The target is a putative peroxiredoxin.

Target sequence: MSLKVGDTIPEGSFKYIPYTSELEDSVTTALSTNEWKGKKVVLFSVPGAFTPTCHANHLPGYLQNYDAFKAKGVDVIAVVAANDAFVMSGWGRFEGVKDKILTLTDTDAKWSASLGLDKDLSAAGLGHRTWRFAIVIDDLVVKYIGVEPGPGVTVSGASEVLAKL

Starting binder: QDLDNMSFDEQFNFILEYFGLEDDPDKLEDFLDAWRDFLEEKYGLPPGEEFSEELKGISIEELRDLFMFFWDIFGPNFLKDLYYFYEERNQ

Computed backbone of the complex, before any changes:
Amino acid sequence: MSLKVGDTIPEGSFKYIPYTSELEDSVTTALSTNEWKGKKVVLFSVPGAFTPTCHANHLPGYLQNYDAFKAKGVDVIAVVAANDAFVMSGWGRFEGVKDKILTLTDTDAKWSASLGLDKDLSAAGLGHRTWRFAIVIDDLVVKYIGVEPGPGVTVSGASEVLAKL
Amino acid sequence: QDLDNMSFDEQFNFILEYFGLEDDPDKLEDFLDAWRDFLEEKYGLPPGEEFSEELKGISIEELRDLFMFFWDIFGPNFLKDLYYFYEERNQ
């Protein structure tokens, strides 16, 4: 199943821990894709939190360009991975994203699998993972999708996505 | 020979050709067993005992996607380190 410009994104629910200044105030909650009705959203996906490529190259670029995205009318920036919400929350705190970027868990890569953008790495002890991609979404409709054709951050990186806005 | 200047696809194709993995299922299976040992030794990832069995019959396209995932996760030295690990094993 292939997602393309003009498609409505599949319905989904992600787990996350909203940012709080005190870690002990954090609670796991759910975010439905329906909450993005009427919003411009930039969603990107990484194979795993804290991995060298994800940590060094992908998330930091979006954080560094946060103001530029907001100037273009982006309401929500979110990263998704298959790591659980506690890992994703810890990664967001480590990277200093605070409330600027949502760090969302796609449990078992289920939502990404509905797009054909997953990989089952359970045999290697890594579980089910999401691929590296980025989607620009406006009122639930895809305006851009960049799926990485090889390793690294090219079509899914902050600079490339920003240029598509 | 000098993998440092090769792209991912160049390294992947070099490994396939050098070790003869496309045309010999026994060589591919042996390579996958070495990969399991490499993951444990280099990254502390103890994959299940059935690692090579679960990947038995994997297409070259699927193998490429899997290596791309591991390169992306573990960094650009992944295939080079695996190549040297397996090369030493085959001496």

All structures and effects described here are predictions from a structural model, plausible but not verified by measurement.

Round 1. The variant with P47E and D72L is predicted to be a severely compromised binder. Binder Asp72, on helix 4, forms a salt bridge with target Arg132 and hydrogen bonds with Thr53 and Gly152, while the binder's loop residue Pro47 has no steady contact. The variant cannot be placed reliably on the target. Leucine cannot replace a carboxylate's polar bonds, which makes D72L the likelier cause, though neither edit is tested alone.

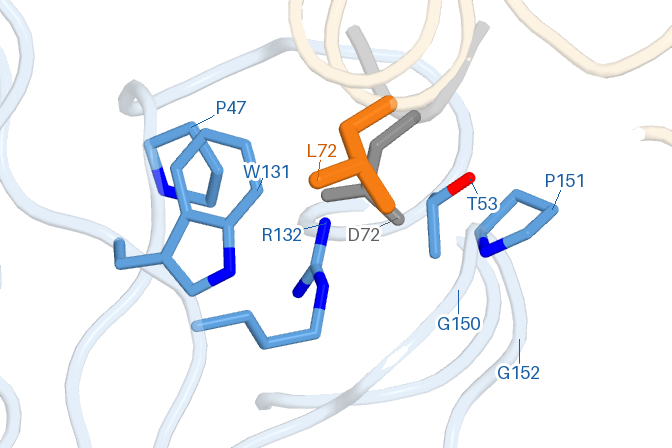
D72L beside target Thr53, Arg132 and Gly152, with the old side chain gray, the new one orange and target residues blue. In every panel, a dashed line is a polar contact in that particular model; some don't hold up in repeat predictions, and the text doesn't count them.

Round 2. F69N sharply weakens predicted binding to the target. Binder Phe69, also on helix 4, sits among target Pro47, Lys119, Leu121, Arg129, Thr130 and Trp131. With asparagine, no convincing complex emerges. A small polar amide probably covers this largely nonpolar patch poorly and is costly to take out of water.

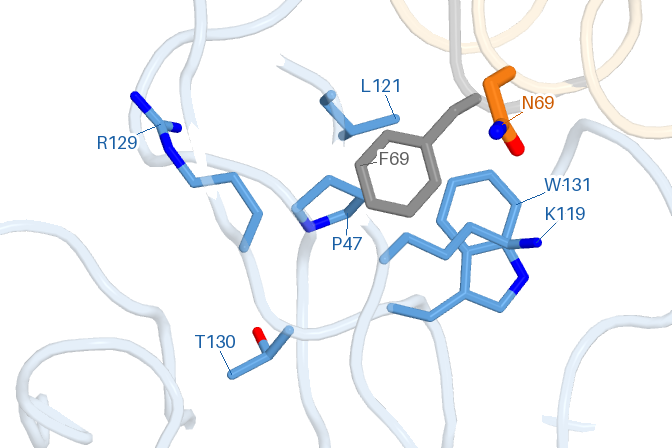
F69N among target Pro47, Lys119, Leu121 and Trp131.

Round 3. The binder with F69L roughly matches the working design in predicted binding. Leucine keeps the contacts with target Pro47, Lys119, Leu121 and Trp131 but gives up Arg129 and Thr130. This suggests that nonpolar bulk matters more here than an aromatic ring. Phe69 stays.

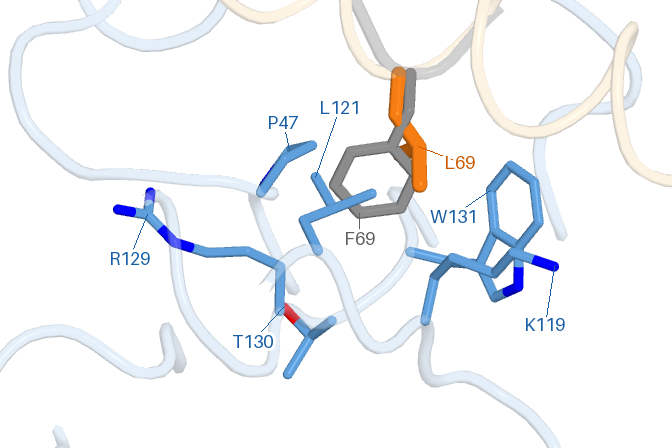
F69L with target Leu121, Arg129, Thr130 and Trp131.

Round 4. Following P47V, the binder is modelled to bind about as strongly as before. Valine rests against target Ala124, where the binder's proline had no lasting contact. This small nonpolar addition apparently counts for little, and it is not kept.

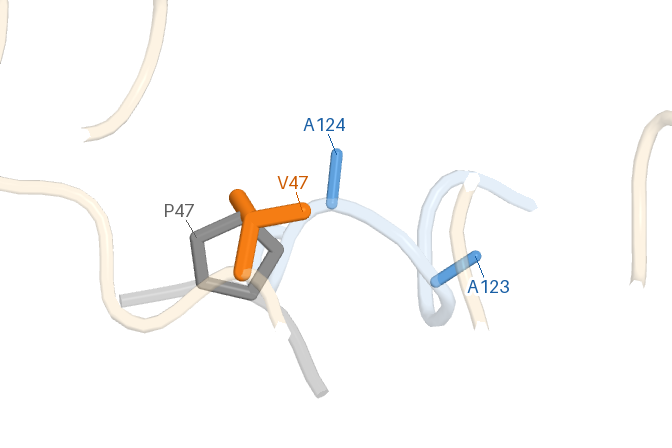
P47V near target Ala123 and Ala124.

Round 5. P47M with F51W is expected to leave binding about as it is. Binder Phe51, on helix 3, lies against target Ala123, whereas the new tryptophan and methionine each only graze Ala124. The larger side chains seem to find no extra surface to cover, and both edits are dropped.

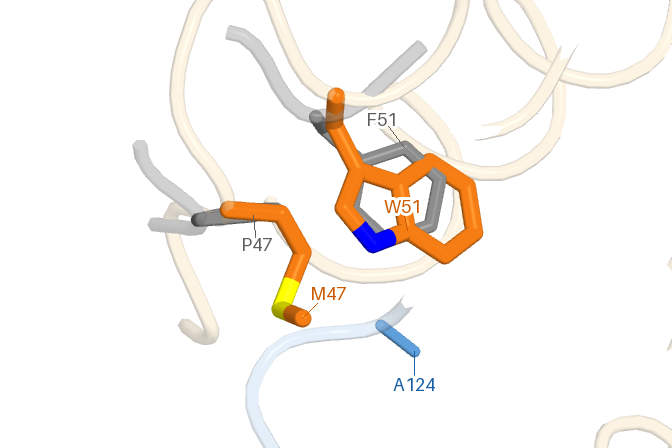
F51W and P47M near target Ala124, with the old binder laid onto the new pose.

Round 6. Variant L39R behaves as a compromised binder in the model. Binder Leu39, on helix 2, only brushes target Ala124, yet arginine leaves the binder's placement uncertain. So slight a contact does not explain the loss; the charge may disturb the binder's own packing.

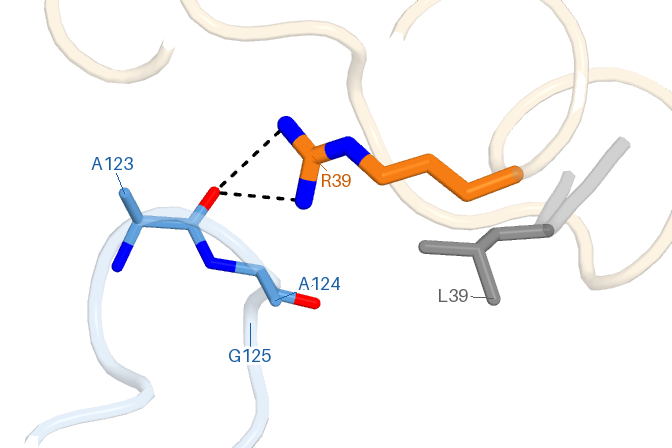
L39R near target Ala123, Ala124 and Gly125.

Round 7. F8M with I73L weakens computed binding. Binder Phe8, on helix 1, meets target Pro151, and binder Ile73, on helix 4, meets target Pro47 and Thr51. The variant gives no dependable bound structure. Both replacements are hydrophobic, so shape probably matters at one or both sites.

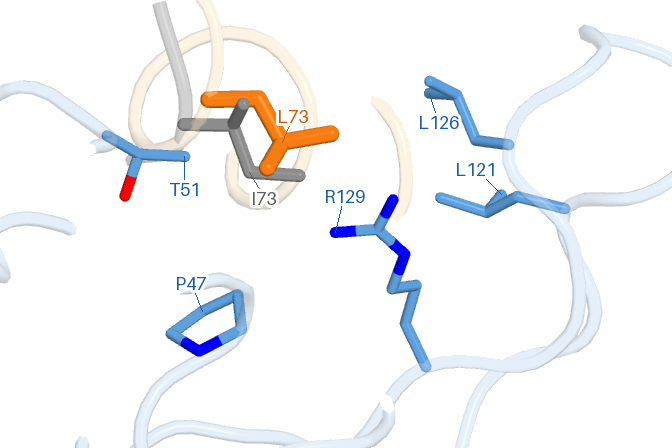
I73L beside target Pro47 and Thr51.

Round 8. The binder with P47Q and F70V is predicted to underperform the working design. Binder Phe70, on helix 4, covers target Ala124 and Leu126, and valine may be too short to do so, although the new arrangement is too uncertain to read. The binder's position 47 has already tolerated other residues, which points toward F70V without clearing the glutamine.

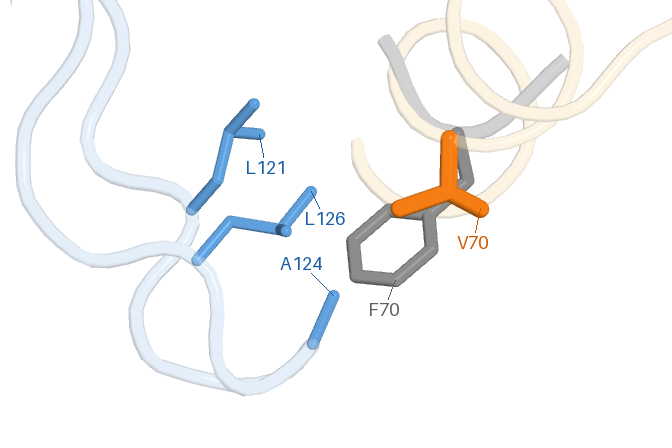
F70V beside target Leu121, Ala124 and Leu126.

Round 9. Following M68I, the binder is predicted to bind the target much more strongly. On helix 4, isoleucine touches the same target residues as methionine: Trp131, Gly150 and Pro151. Elsewhere, binder Pro76 gains a contact with target Cys54. The stiffer, branched side chain may fit this surface more snugly and lose less freedom on binding, though the contacts alone hardly explain so large a gain. M68I enters the working design.

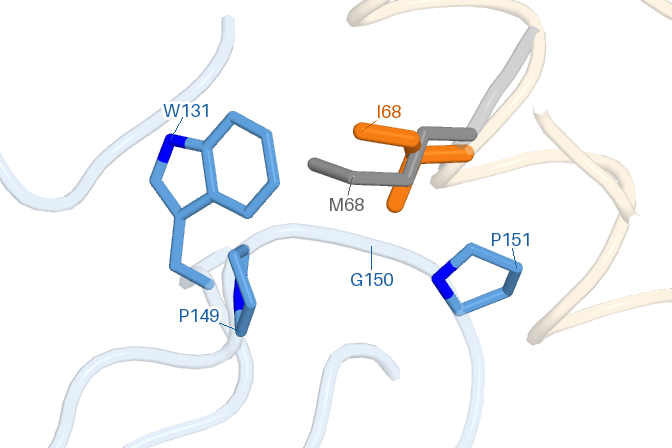
M68I against target Trp131, Gly150 and Pro151.

Round 10. P46Q with F69M is expected to improve binding. In the binder's loop, Gln46 skims target Ala124 and Gly125, where proline had no steady partner. Binder Met69 retains target Pro47, Lys119, Leu121 and Trp131 but releases Arg129 and Thr130. Binder Leu39 now packs against target Ala124 and binder Phe74 against target Leu126, while binder Gly48 and target Ala123 share a backbone hydrogen bond. A freer loop, a more pliable side chain at 69, or both may let the binder settle closer. Both edits are carried forward.

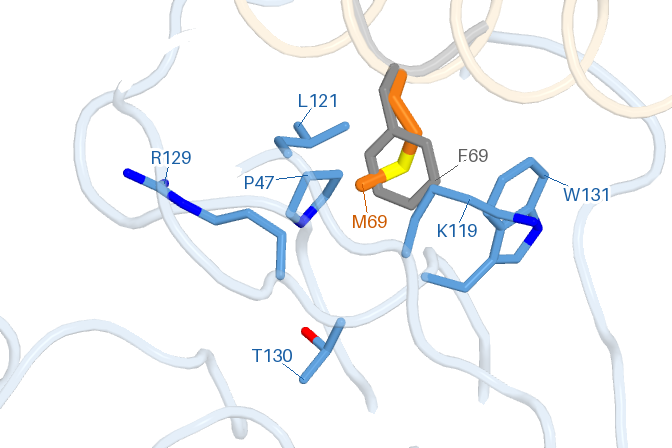
F69M among target Pro47, Lys119, Leu121 and Trp131.

Round 11. The variant with L55H and M69L is modelled as a badly compromised binder. Of methionine's target partners, Leu69 keeps only Leu121, and binder Leu66 loses target Lys119. Position 55, on helix 3, has no steady target contact before or after. Since leucine at 69 is tolerated in round 3, the loss may reflect the changed surroundings or histidine unsettling the binder's fold.

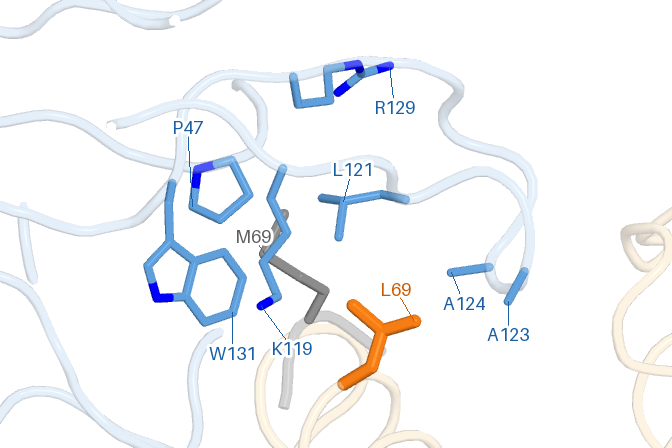
M69L with target Pro47, Lys119, Leu121 and Trp131.

Round 12. D65Y weakens predicted binding to the target. In the working design, Asp65 on helix 4 lies against target Lys119 and Trp131 and forms a salt bridge with the lysine. Tyrosine keeps only Trp131, so the lost charge pair is the likely cost.

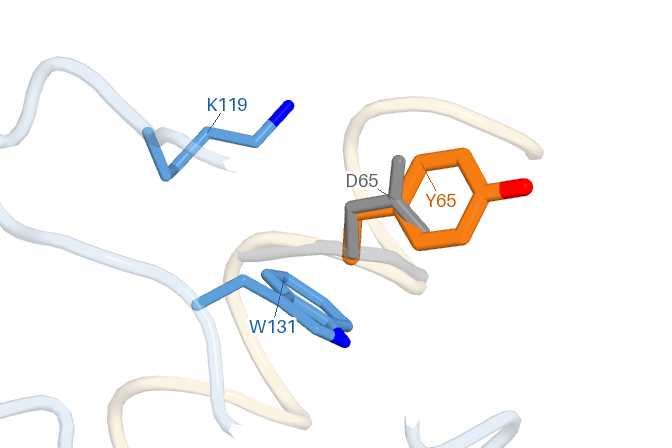
D65Y beside target Lys119 and Trp131.

Round 13. The binder with W35M and P47V about matches the working design in computed binding. Neither residue at position 35, on helix 2, steadily touches the target. Binder Pro47 by now contacts target Ala124, as does valine. Binder Leu39, Gly48 and Leu66 lose their links to target Ala124, Ala123 and Lys119 respectively, and the contacts do not explain why this costs so little. Neither edit is kept.

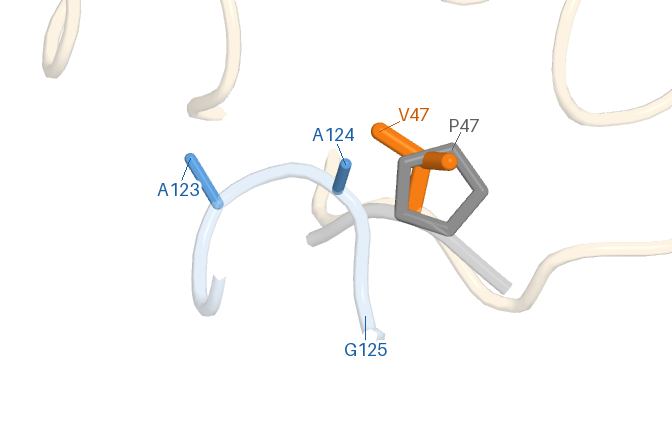
P47V near target Ala123, Ala124 and Gly125.

Round 14. Following L66K, the binder is predicted to bind far more weakly. Binder Leu66, on helix 4, leans on target Lys119, while the new lysine finds no stable partner, perhaps because like charges repel. Other contacts shift: binder Leu39 and Pro47 leave target Ala124, and binder Leu45 moves there from target Leu126. Binder Phe70 and Asp72 pick up target Ala123 and Trp131 respectively, evidently without compensating.

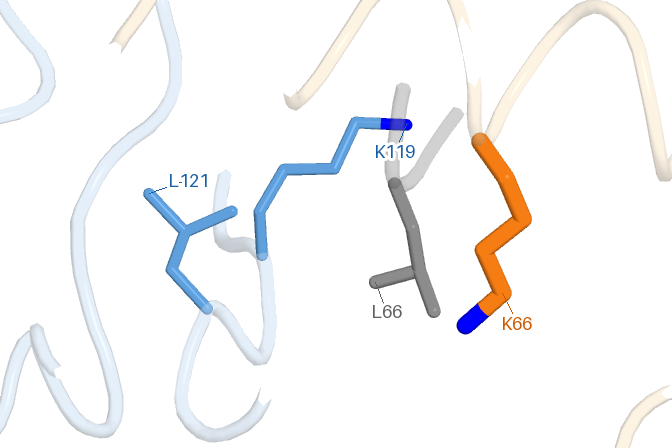
L66K beside target Lys119 and Leu121.

Round 15. L66P is expected to weaken binding greatly. Proline also loses the contact with target Lys119 and, lacking a backbone amide hydrogen, may distort helix 4. Together with the lysine result, this suggests a need for a nonpolar residue that suits a helix.

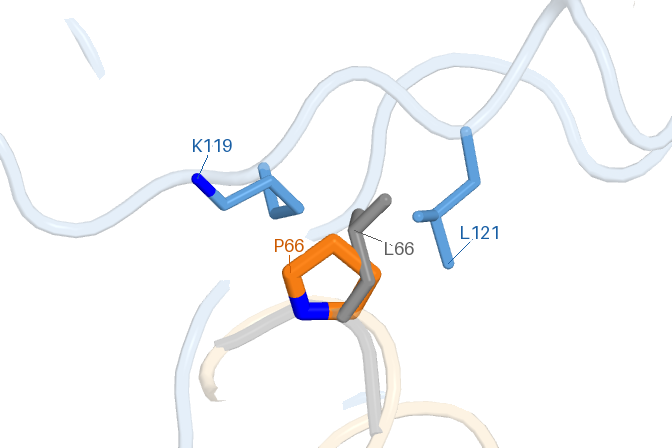
L66P beside target Lys119 and Leu121.

The best design is the one from round 10, carrying P46Q, M68I and F69M, and it is predicted to bind far better than the starting binder.

Final sequence: QDLDNMSFDEQFNFILEYFGLEDDPDKLEDFLDAWRDFLEEKYGLQPGEEFSEELKGISIEELRDLFIMFWDIFGPNFLKDLYYFYEERNQ

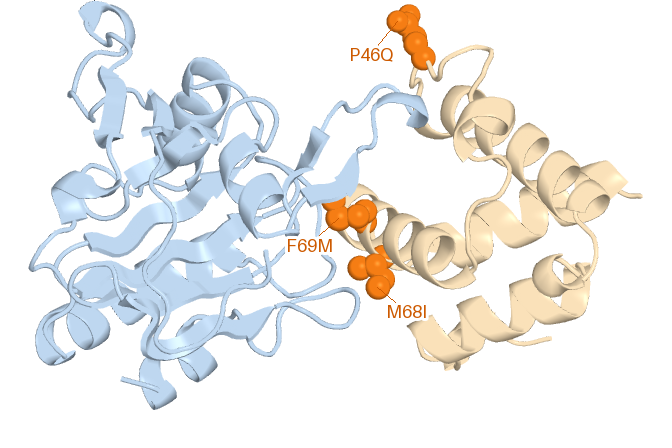
The final complex, with the target pale blue, the binder pale orange and the side chains changed by P46Q, M68I and F69M as orange spheres.

Against this target, the predictions favor an interface carried by binder helix 4, with hydrophobic side chains flanked by acidic ones. The clearest preference is isoleucine over methionine at 68, against target Trp131, Gly150 and Pro151. Position 69 suits a sizeable nonpolar residue facing target Pro47, Leu121 and Trp131; methionine does best, though it is tested only alongside Gln46. Leucine is favored at 66, and Phe70, Ile73 and helix 1's Phe8 appear worth keeping, on the evidence of paired edits. Binder Asp65 and Asp72 complement target Lys119 and Arg132.

The binder's loop around positions 45 to 48 adds contacts along target Ala123 to Leu126 and tolerates some variation at 47. The predictions argue against removing either aspartate, placing a small polar residue at 69, introducing positive charge at 39 or 66, or putting proline at 66.